# A nanobody on a TonB family C-terminal domain

The surface this binder covers is a patch of strands on a TonB family C-terminal domain from Moraxellaceae, together with neighbouring loops and part of a helix. It mixes nonpolar and charged side chains, and one strand offers backbone groups for hydrogen bonding.

Target sequence: MAAGYLENFRRHVERIANQYYPSEARRNNIMGDVRLMVVISPDGYVKAIRLLESSGSAILDEAAKQSVRQSAPYGHFDEEMGELSELRIIRTWRYSDKIEVTN

Starting nanobody: EVQLVESGGGLVQAGDSLRLSCTASGRISSDFLMAWFRQAPGKEREFVSVIYWNGGVTDYADSVRGRFSISADSAKNTVYLQMNSLKPEDTAVYYCAVQSDAVYSTGNPRRLYDHWGQGTQVTVSS

Computed backbone of the complex, before any changes:
């Protein structure tokens, strides 16, 4: 189905997020989970980002959204996905000693 | 392996309500999305509604938004579709489906779903 596309999304976003871990959050030991819905068009651009669950920290919430924006575009949908008009992807950014992006 | 069993279909009059149930057996994760699709005679199977267990996300096709409501009882591994203000055009076989990777689409999304139930017939007479 879309499994390869979704794994590439997760890997890329996780890598970008870890490159740009907010220095203020690291200095102040600010941790938490941010859950987002990301809406992606067939050409790989972000149509929307919706905060589903805040970490309680605006710094982390915004950092998670920025990791999505900075990772775009995500590439065209694979041939097997050709009739989909969009994907709505739900993932959790866990900010701890590192950043993990999980279901 | 996940198995899905739909129930609750039947024959009703326009304006009536029905509640469909989809019970999942086997291993179910809180990361699963469960959805309802329907297929009217001579038409392709179309998206109706989806629910994400872990996060409370729900979504609906435009044709049913405001009339249908999806909910879940995780203790029973069951998803419900409450169908209100039924119209003859809602006549279809209703299918339950599961997606294990927290992703969906409202357009033409049936290829995203891994497992399907057998369906339950809903008939709405005028």
């Amino acid at each position: 189905m879309a499994a390869g596309y979704l794994e590439n999304f997760r890997r890329h976003v996780e890598r970008i997020a870890n490159q740009y871990y907010p220095s203020e959050a690291r200095r102040n030991n600010i941790m938490g989970d941010v859950r987002l819905m990301v809406v992606i068009s067939p050409d790989g651009y972000v149509k929307a980002i919706r905060l589903l669950e805040s970490s309680g920290s605006a710094i982390l919430d915004e950092a998670a959204k920025q990791s999505v924006r900075q990772s775009a575009p995500y590439g065209h949908f694979d041939e097997e996905m050709g009739e989909l008009s969009e994907l709505r992807i739900i993932r959790t950014w866990r900010y701890s000693d590192k950043i993990e992006v999980t279901n | 392996e996940v198995q899905l069993v739909e129930s609750g279909g039947g024959l009703v009059q326009a304006g009536d309500s029905l509640r469909l149930s989809c019970t999942a057996s086997g291993r179910i994760s809180s990361d699963f999305l469960m959805a309802w699709f329907r297929q009217a005679p001579g038409k392709e199977r179309e998206f109706v509604s989806v629910i994400y267990w872990n996060g409370g996300v729900t979504d609906y096709a435009d044709s049913v938004r405001g009339r249908f409501s999806i909910s879940a009882d995780s203790a029973k591994n069951t998803v419900y579709l409450q169908m209100n203000s039924l119209k003859p055009e809602d006549t279809a076989v209703y299918y339950c489906a599961v997606q294990s990777d927290a992703v969906y689409s409202t357009g033409n999304p049936r290829r995203l779903y891994d497992h399907w139930g057998q369906g339950t017939q809903v008939t709405v007479s005028s």

Numbering is sequential along each chain, with no antibody scheme applied. All structures and binding outcomes here are computed, not measured.

At the start, the binder's CDR3 runs alongside target residues E86 to R91. CDR2 reaches target R35, M37, L52, R88 and I90, while CDR1 touches target N103. Each step mutates the baseline, meaning the best design so far.

## CDR3 and the target's loops

Step 1 is S105K, and the prediction is a large setback. Binder S105 rests against target E86 and hydrogen-bonds to its backbone. With lysine, the complex cannot be placed reliably. A positive charge near a glutamate looks attractive, but a long side chain probably cannot stand in for a small hydroxyl held close to the backbone.

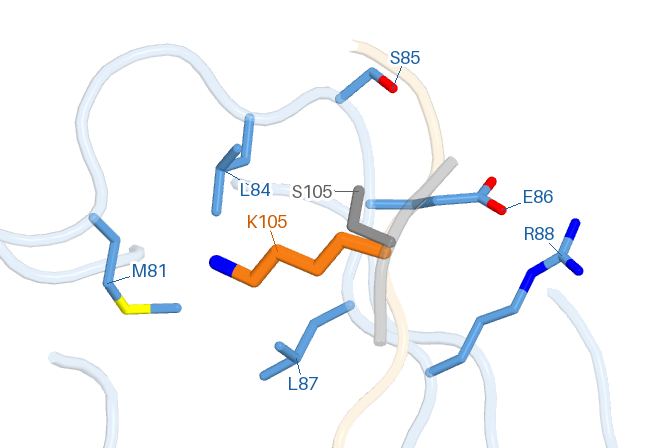
S105K near target E86, L87 and R88, with the old side chain gray, the new one orange and target residues blue. The close-ups each come from a single predicted structure, whose polar contacts are dashed; the description keeps to bonds found in a majority of the models.

With L112R, in step 2, predicted binding drops sharply. Binder L112 lies against target L84 and L87, and the arginine variant has no dependable binding arrangement. Bringing a charge into this leucine cluster is a plausible cost.

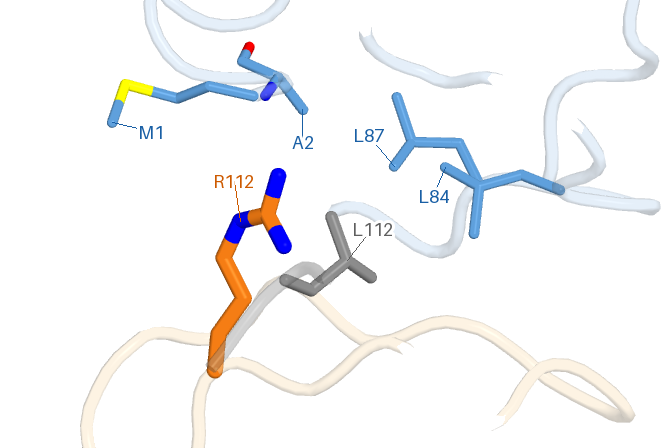
L112R beside target M1, A2, L84 and L87.

Introduced into the baseline in step 3, L112F produces a large loss in predicted binding. The side chain facing target L84 and L87 stays nonpolar, yet the model cannot settle on a complex. Taken with the arginine result, this suggests that the site selects for leucine's size and shape as well as its hydrophobicity.

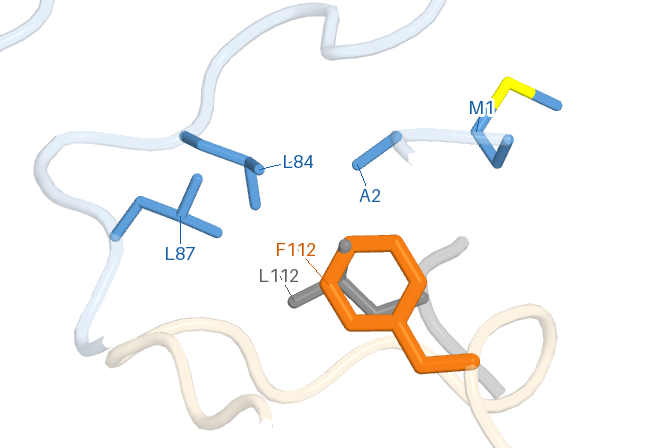
L112F with target M1, A2, L84 and L87.

Step 4, T106G, is predicted to leave the nanobody a much poorer binder. Binder T106 hydrogen-bonds to target E86 through both backbone and side chain, and with glycine the docking becomes uncertain. Glycine removes the hydroxyl and adds flexibility, either of which could unsettle this stretch.

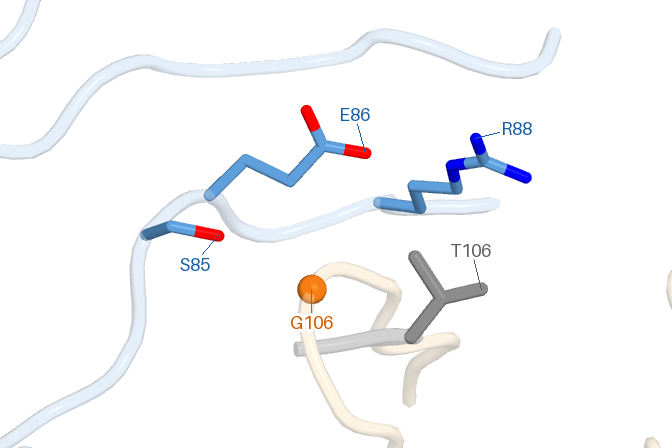
T106G near target S85, E86 and R88.

For D114M, in step 5, the prediction is a neutral change. Binder D114 only grazes target M1, and methionine finds no lasting partner. The position seems too peripheral for this exchange to matter.

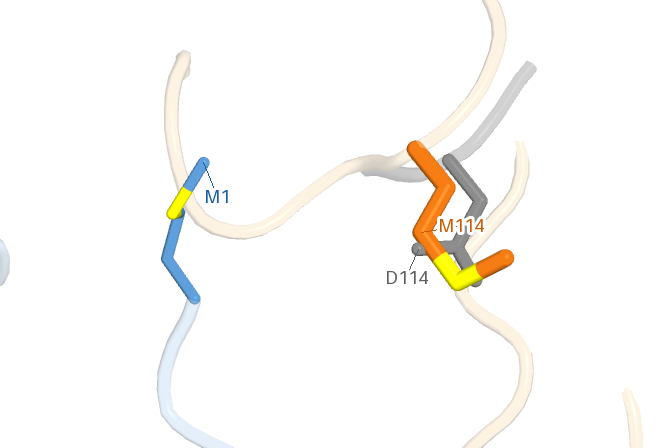
D114M beside target M1.

Given Y113G, in step 6, modelled binding falls. Neither tyrosine nor glycine makes steady contact with the target, but elsewhere binder D31 loses target N103 and binder V57 loses target M37. The tyrosine may support the binder's own loop structure, so a residue can matter without touching the target.

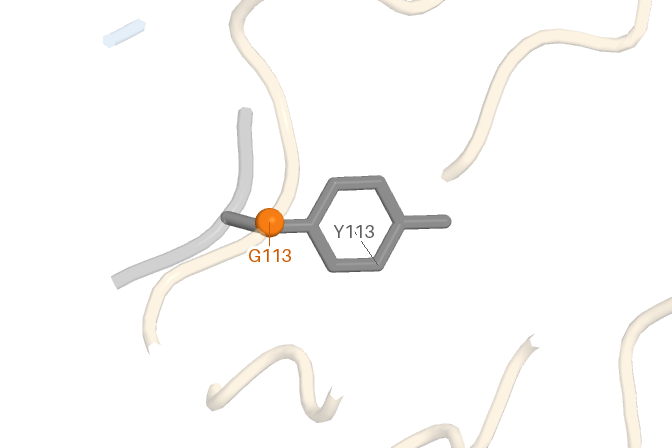
Y113G, with no target residue close enough to be drawn.

## CDR3 along the target strand

In step 7, Y104F produces a large predicted loss. Like tyrosine, phenylalanine lies against target M37 and R88 and pairs with the R88 backbone. Binder V57 slips off target M37, but the contacts do not explain so large a penalty for removing a hydroxyl.

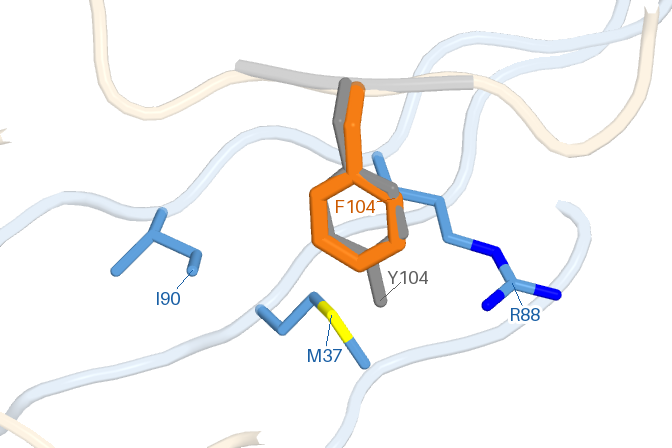
Y104F among target M37, R88 and I90.

Against the baseline, step 8's A102G is predicted to make a better binder. Binder A102 touches target I90 and forms a backbone hydrogen bond with it. Glycine keeps the bond and gives up the side-chain contact, while binder L33 now reaches I90 and binder V57 leaves target M37. Removing the methyl group may let the surfaces settle together. A102G joins the baseline.

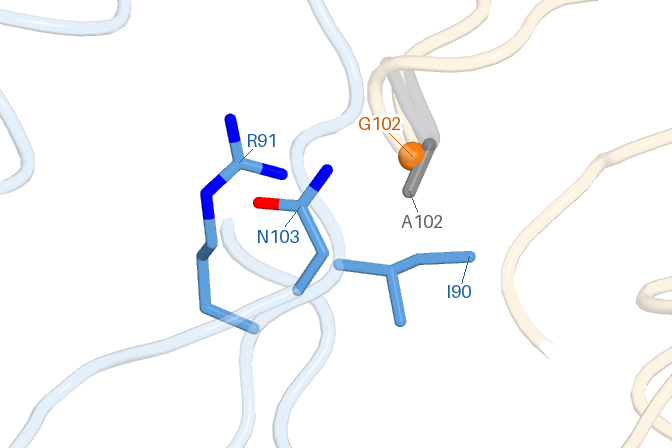
A102G near target I90, R91 and N103.

Step 9, D101I, is a severe predicted setback. Binder D101 touches target L6, hydrogen-bonds to target N103, and engages target R91 through a backbone hydrogen bond and a salt bridge. Isoleucine yields no trustworthy complex. It might suit L6, but it cannot supply the polar side-chain interactions, which probably matter more.

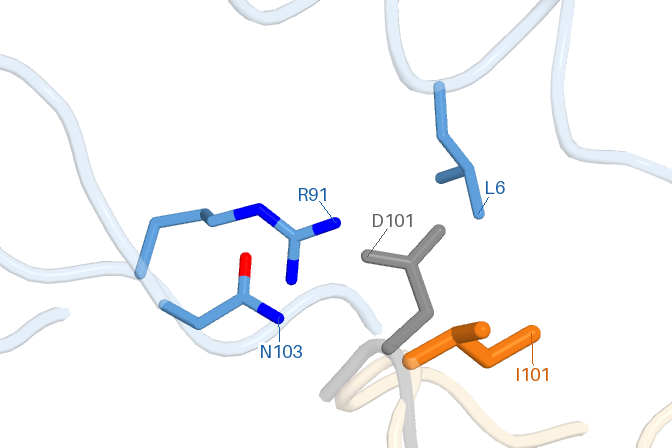
D101I beside target L6, R91 and N103.

## CDR2, CDR1 and the adjoining CDR3 contacts

With T58L, in step 10, predicted binding rises. Binder T58 has no steady target contact, whereas leucine reaches target L52 and I90 and its backbone hydrogen-bonds to target R50. Binder V57 gives up target L52, and binder D101 gains a backbone hydrogen bond to target N103. The longer nonpolar side chain appears to cover this hydrophobic patch well. T58L is carried forward.

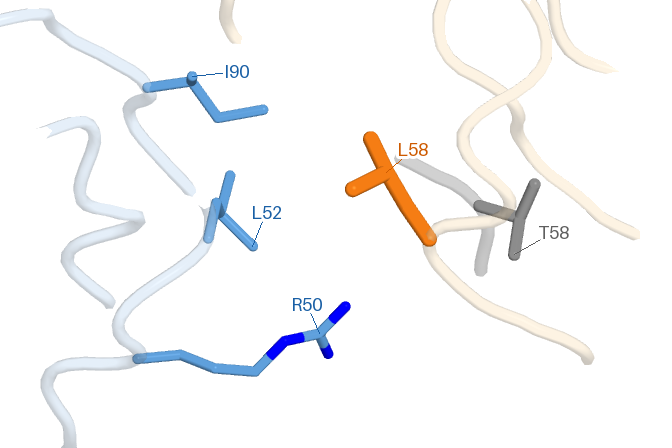
T58L with target R50, L52 and I90.

Introduced together in step 11, G102P and S105I produce a large loss in computed binding. Binder G102 bonds to the backbone of target I90, and binder S105 to that of target E86; the double mutant has no reliable placement. Proline lacks a backbone NH and isoleucine lacks a hydroxyl, so either could be responsible.

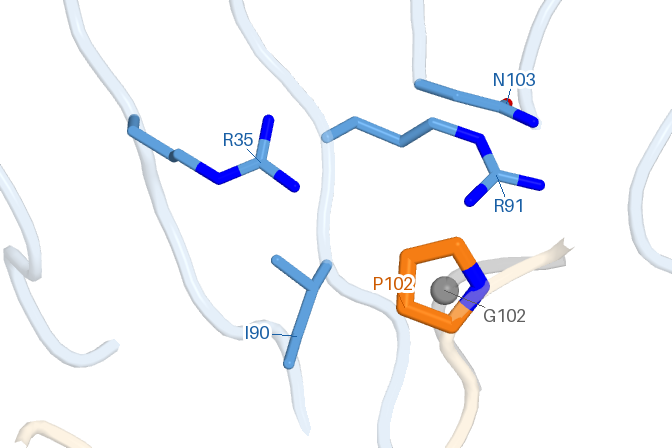
G102P near target R35, I90, R91 and N103.

Step 12, F32Y, is predicted to leave binding about unchanged. Neither ring at this CDR1 position makes sustained contact with the target, so the added hydroxyl apparently has little to offer the interface. The baseline keeps F32.

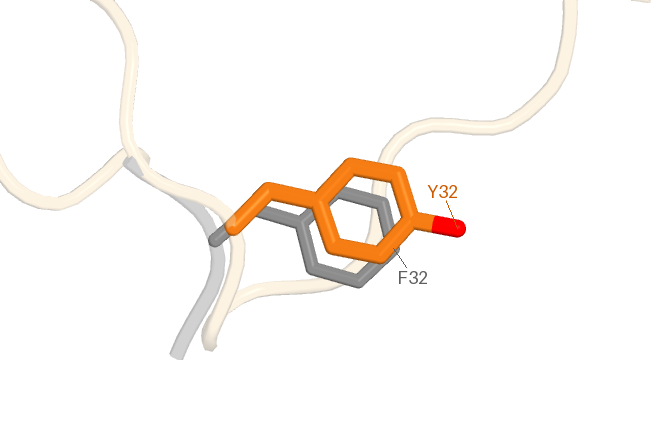
F32Y, with no target residue near enough to show.

Step 13 combines Y52M and R111K, and the prediction is an improvement. Binder Y52 touches target R35 and I90, while methionine keeps only I90. Binder R111 brushes target M1 and E80, while lysine settles against M1. Binder D101 also loses its backbone hydrogen bond to target N103. Flexible methionine may fit the nonpolar patch better, but this step alone cannot divide the credit. Both mutations enter the baseline.

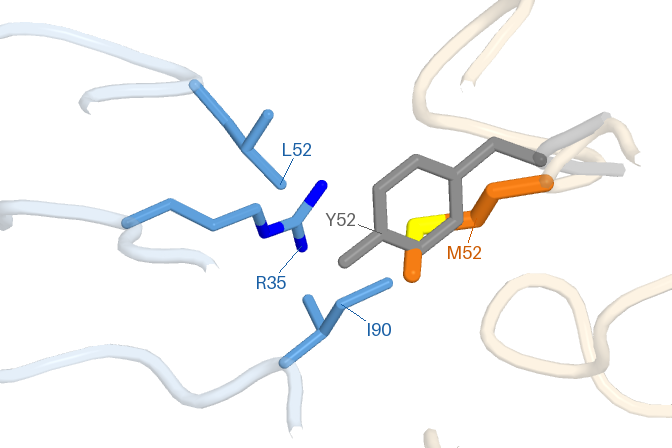
Y52M beside target R35, L52 and I90.

## The centre and rim of the interface

Given Y104H, in step 14, predicted binding drops steeply. Binder Y104 now lies against target M37, R88 and I90. Histidine retains the R88 contact and backbone pairing but loses M37 and I90, and binder V103 loses target I89. A new salt bridge from binder K111 to target E83 does not compensate. Since phenylalanine also fares badly, the site seems to need the whole tyrosine, ring and hydroxyl together.

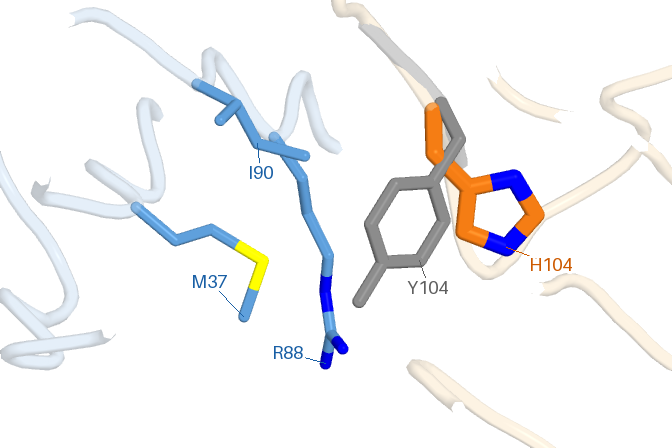
Y104H among target M37, R88 and I90.

In step 15, the reversion K111R produces no net change in predicted binding. Both side chains rest against target M1, and the baseline keeps lysine. This variant also isolates Y52M: because restoring arginine costs nothing evident, methionine probably accounts for the gain in step 13.

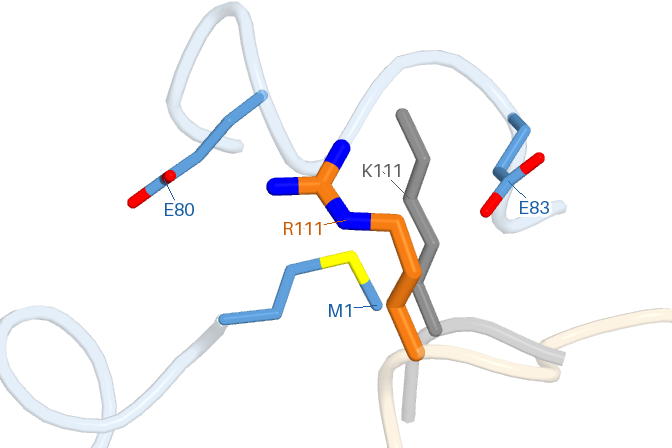
K111R near target M1, E80 and E83.

Against the baseline, step 16's D59I is predicted to give a poorer binder. Binder D59 forms a salt bridge with target R88, which isoleucine only skims. Binder T106 loses its contact with R88 too. The aspartate may both complement the arginine's charge and hold it in position for CDR3.

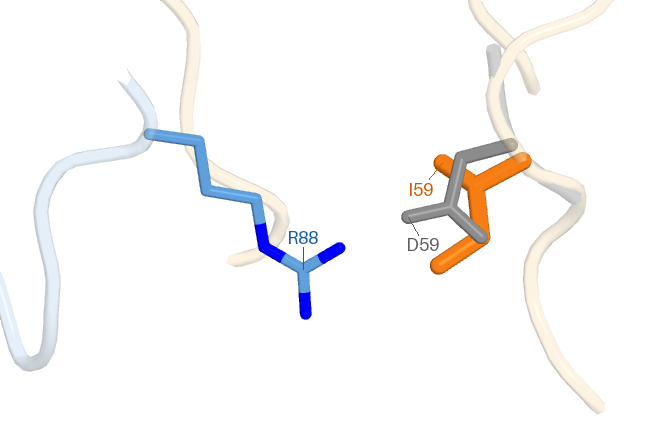
D59I beside target R88.

For S105Y with T106R, in step 17, the prediction is a major setback. Binder S105 and T106 both hydrogen-bond to target E86, and T106 also touches target R88. With the larger pair, no convincing complex emerges. Crowding or repulsion from R88 could contribute, though the mutations cannot be separated here.

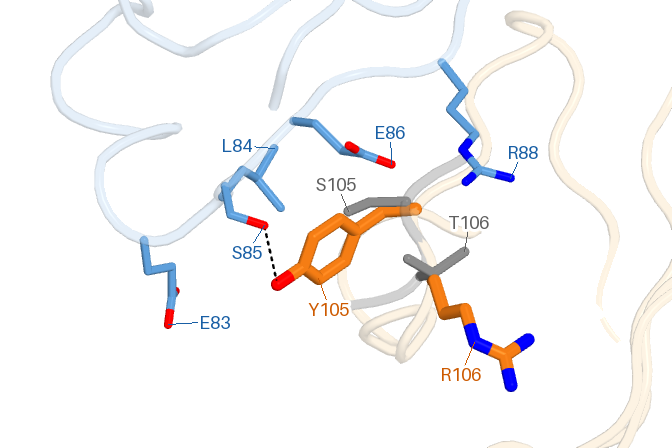
S105Y and T106R near target E83, L84, S85, E86 and R88.

With L58V, in step 18, modelled binding falls. Binder L58 spans target M37, L52 and I90 and makes a backbone hydrogen bond to target R50. Valine keeps none of these steadily, although binder V57 regains target M37. Like the original threonine, valine is short and branches close to the backbone, so reach appears to matter as well as hydrophobicity.

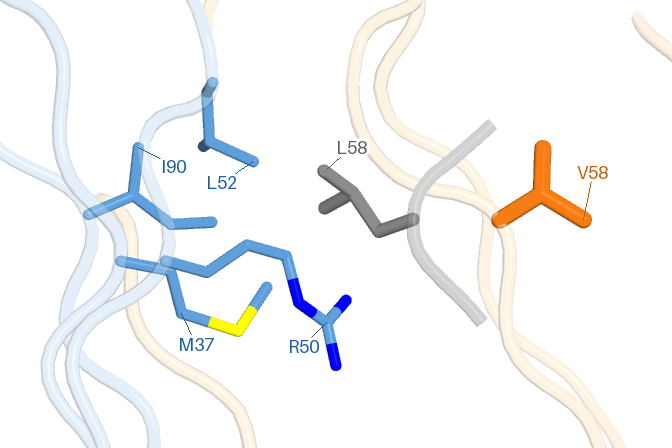
L58V with target M37, R50, L52 and I90.

## The whole interface

The best design carries Y52M, T58L, A102G and R111K. It is predicted to bind far better than the starting nanobody, and its interface is modelled with confidence.

Final nanobody: EVQLVESGGGLVQAGDSLRLSCTASGRISSDFLMAWFRQAPGKEREFVSVIMWNGGVLDYADSVRGRFSISADSAKNTVYLQMNSLKPEDTAVYYCAVQSDGVYSTGNPRKLYDHWGQGTQVTVSS

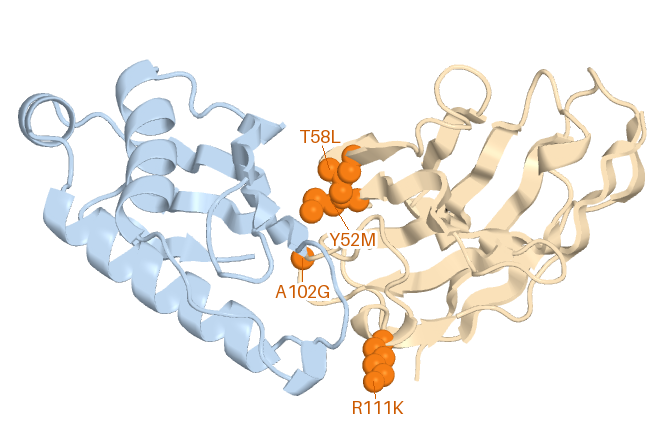
The final complex, with the target pale blue, the binder pale orange and the side chains that differ from the start as orange spheres.

The predictions favor a CDR3 that pairs with the target strand, through the backbones of binder G102 and Y104 against target I90 and R88. Glycine is preferred to alanine at 102, and tyrosine to phenylalanine or histidine at 104. Binder V103, never varied, meets target L6, L87 and I89.

Around target I90, they favor nonpolar coverage from binder L33, M52 and L58, with the leucine at 58 long enough to reach target M37 and L52. Near target L87, binder position 112 does best as leucine.

At the polar sites, they favor small hydroxyl side chains at binder 105 and 106 for target E86, and aspartates at binder 59 and 101. D59 pairs with target R88. D101 bonds to target R91 through its backbone, although its earlier salt bridge is absent from the final model. Binder positions 32, 111 and 114 tolerate the substitutions tried.

The predictions argue against adding bulk at binder 105 or 112, replacing either aspartate with isoleucine, shortening L58, or reducing T106 or Y113 to glycine.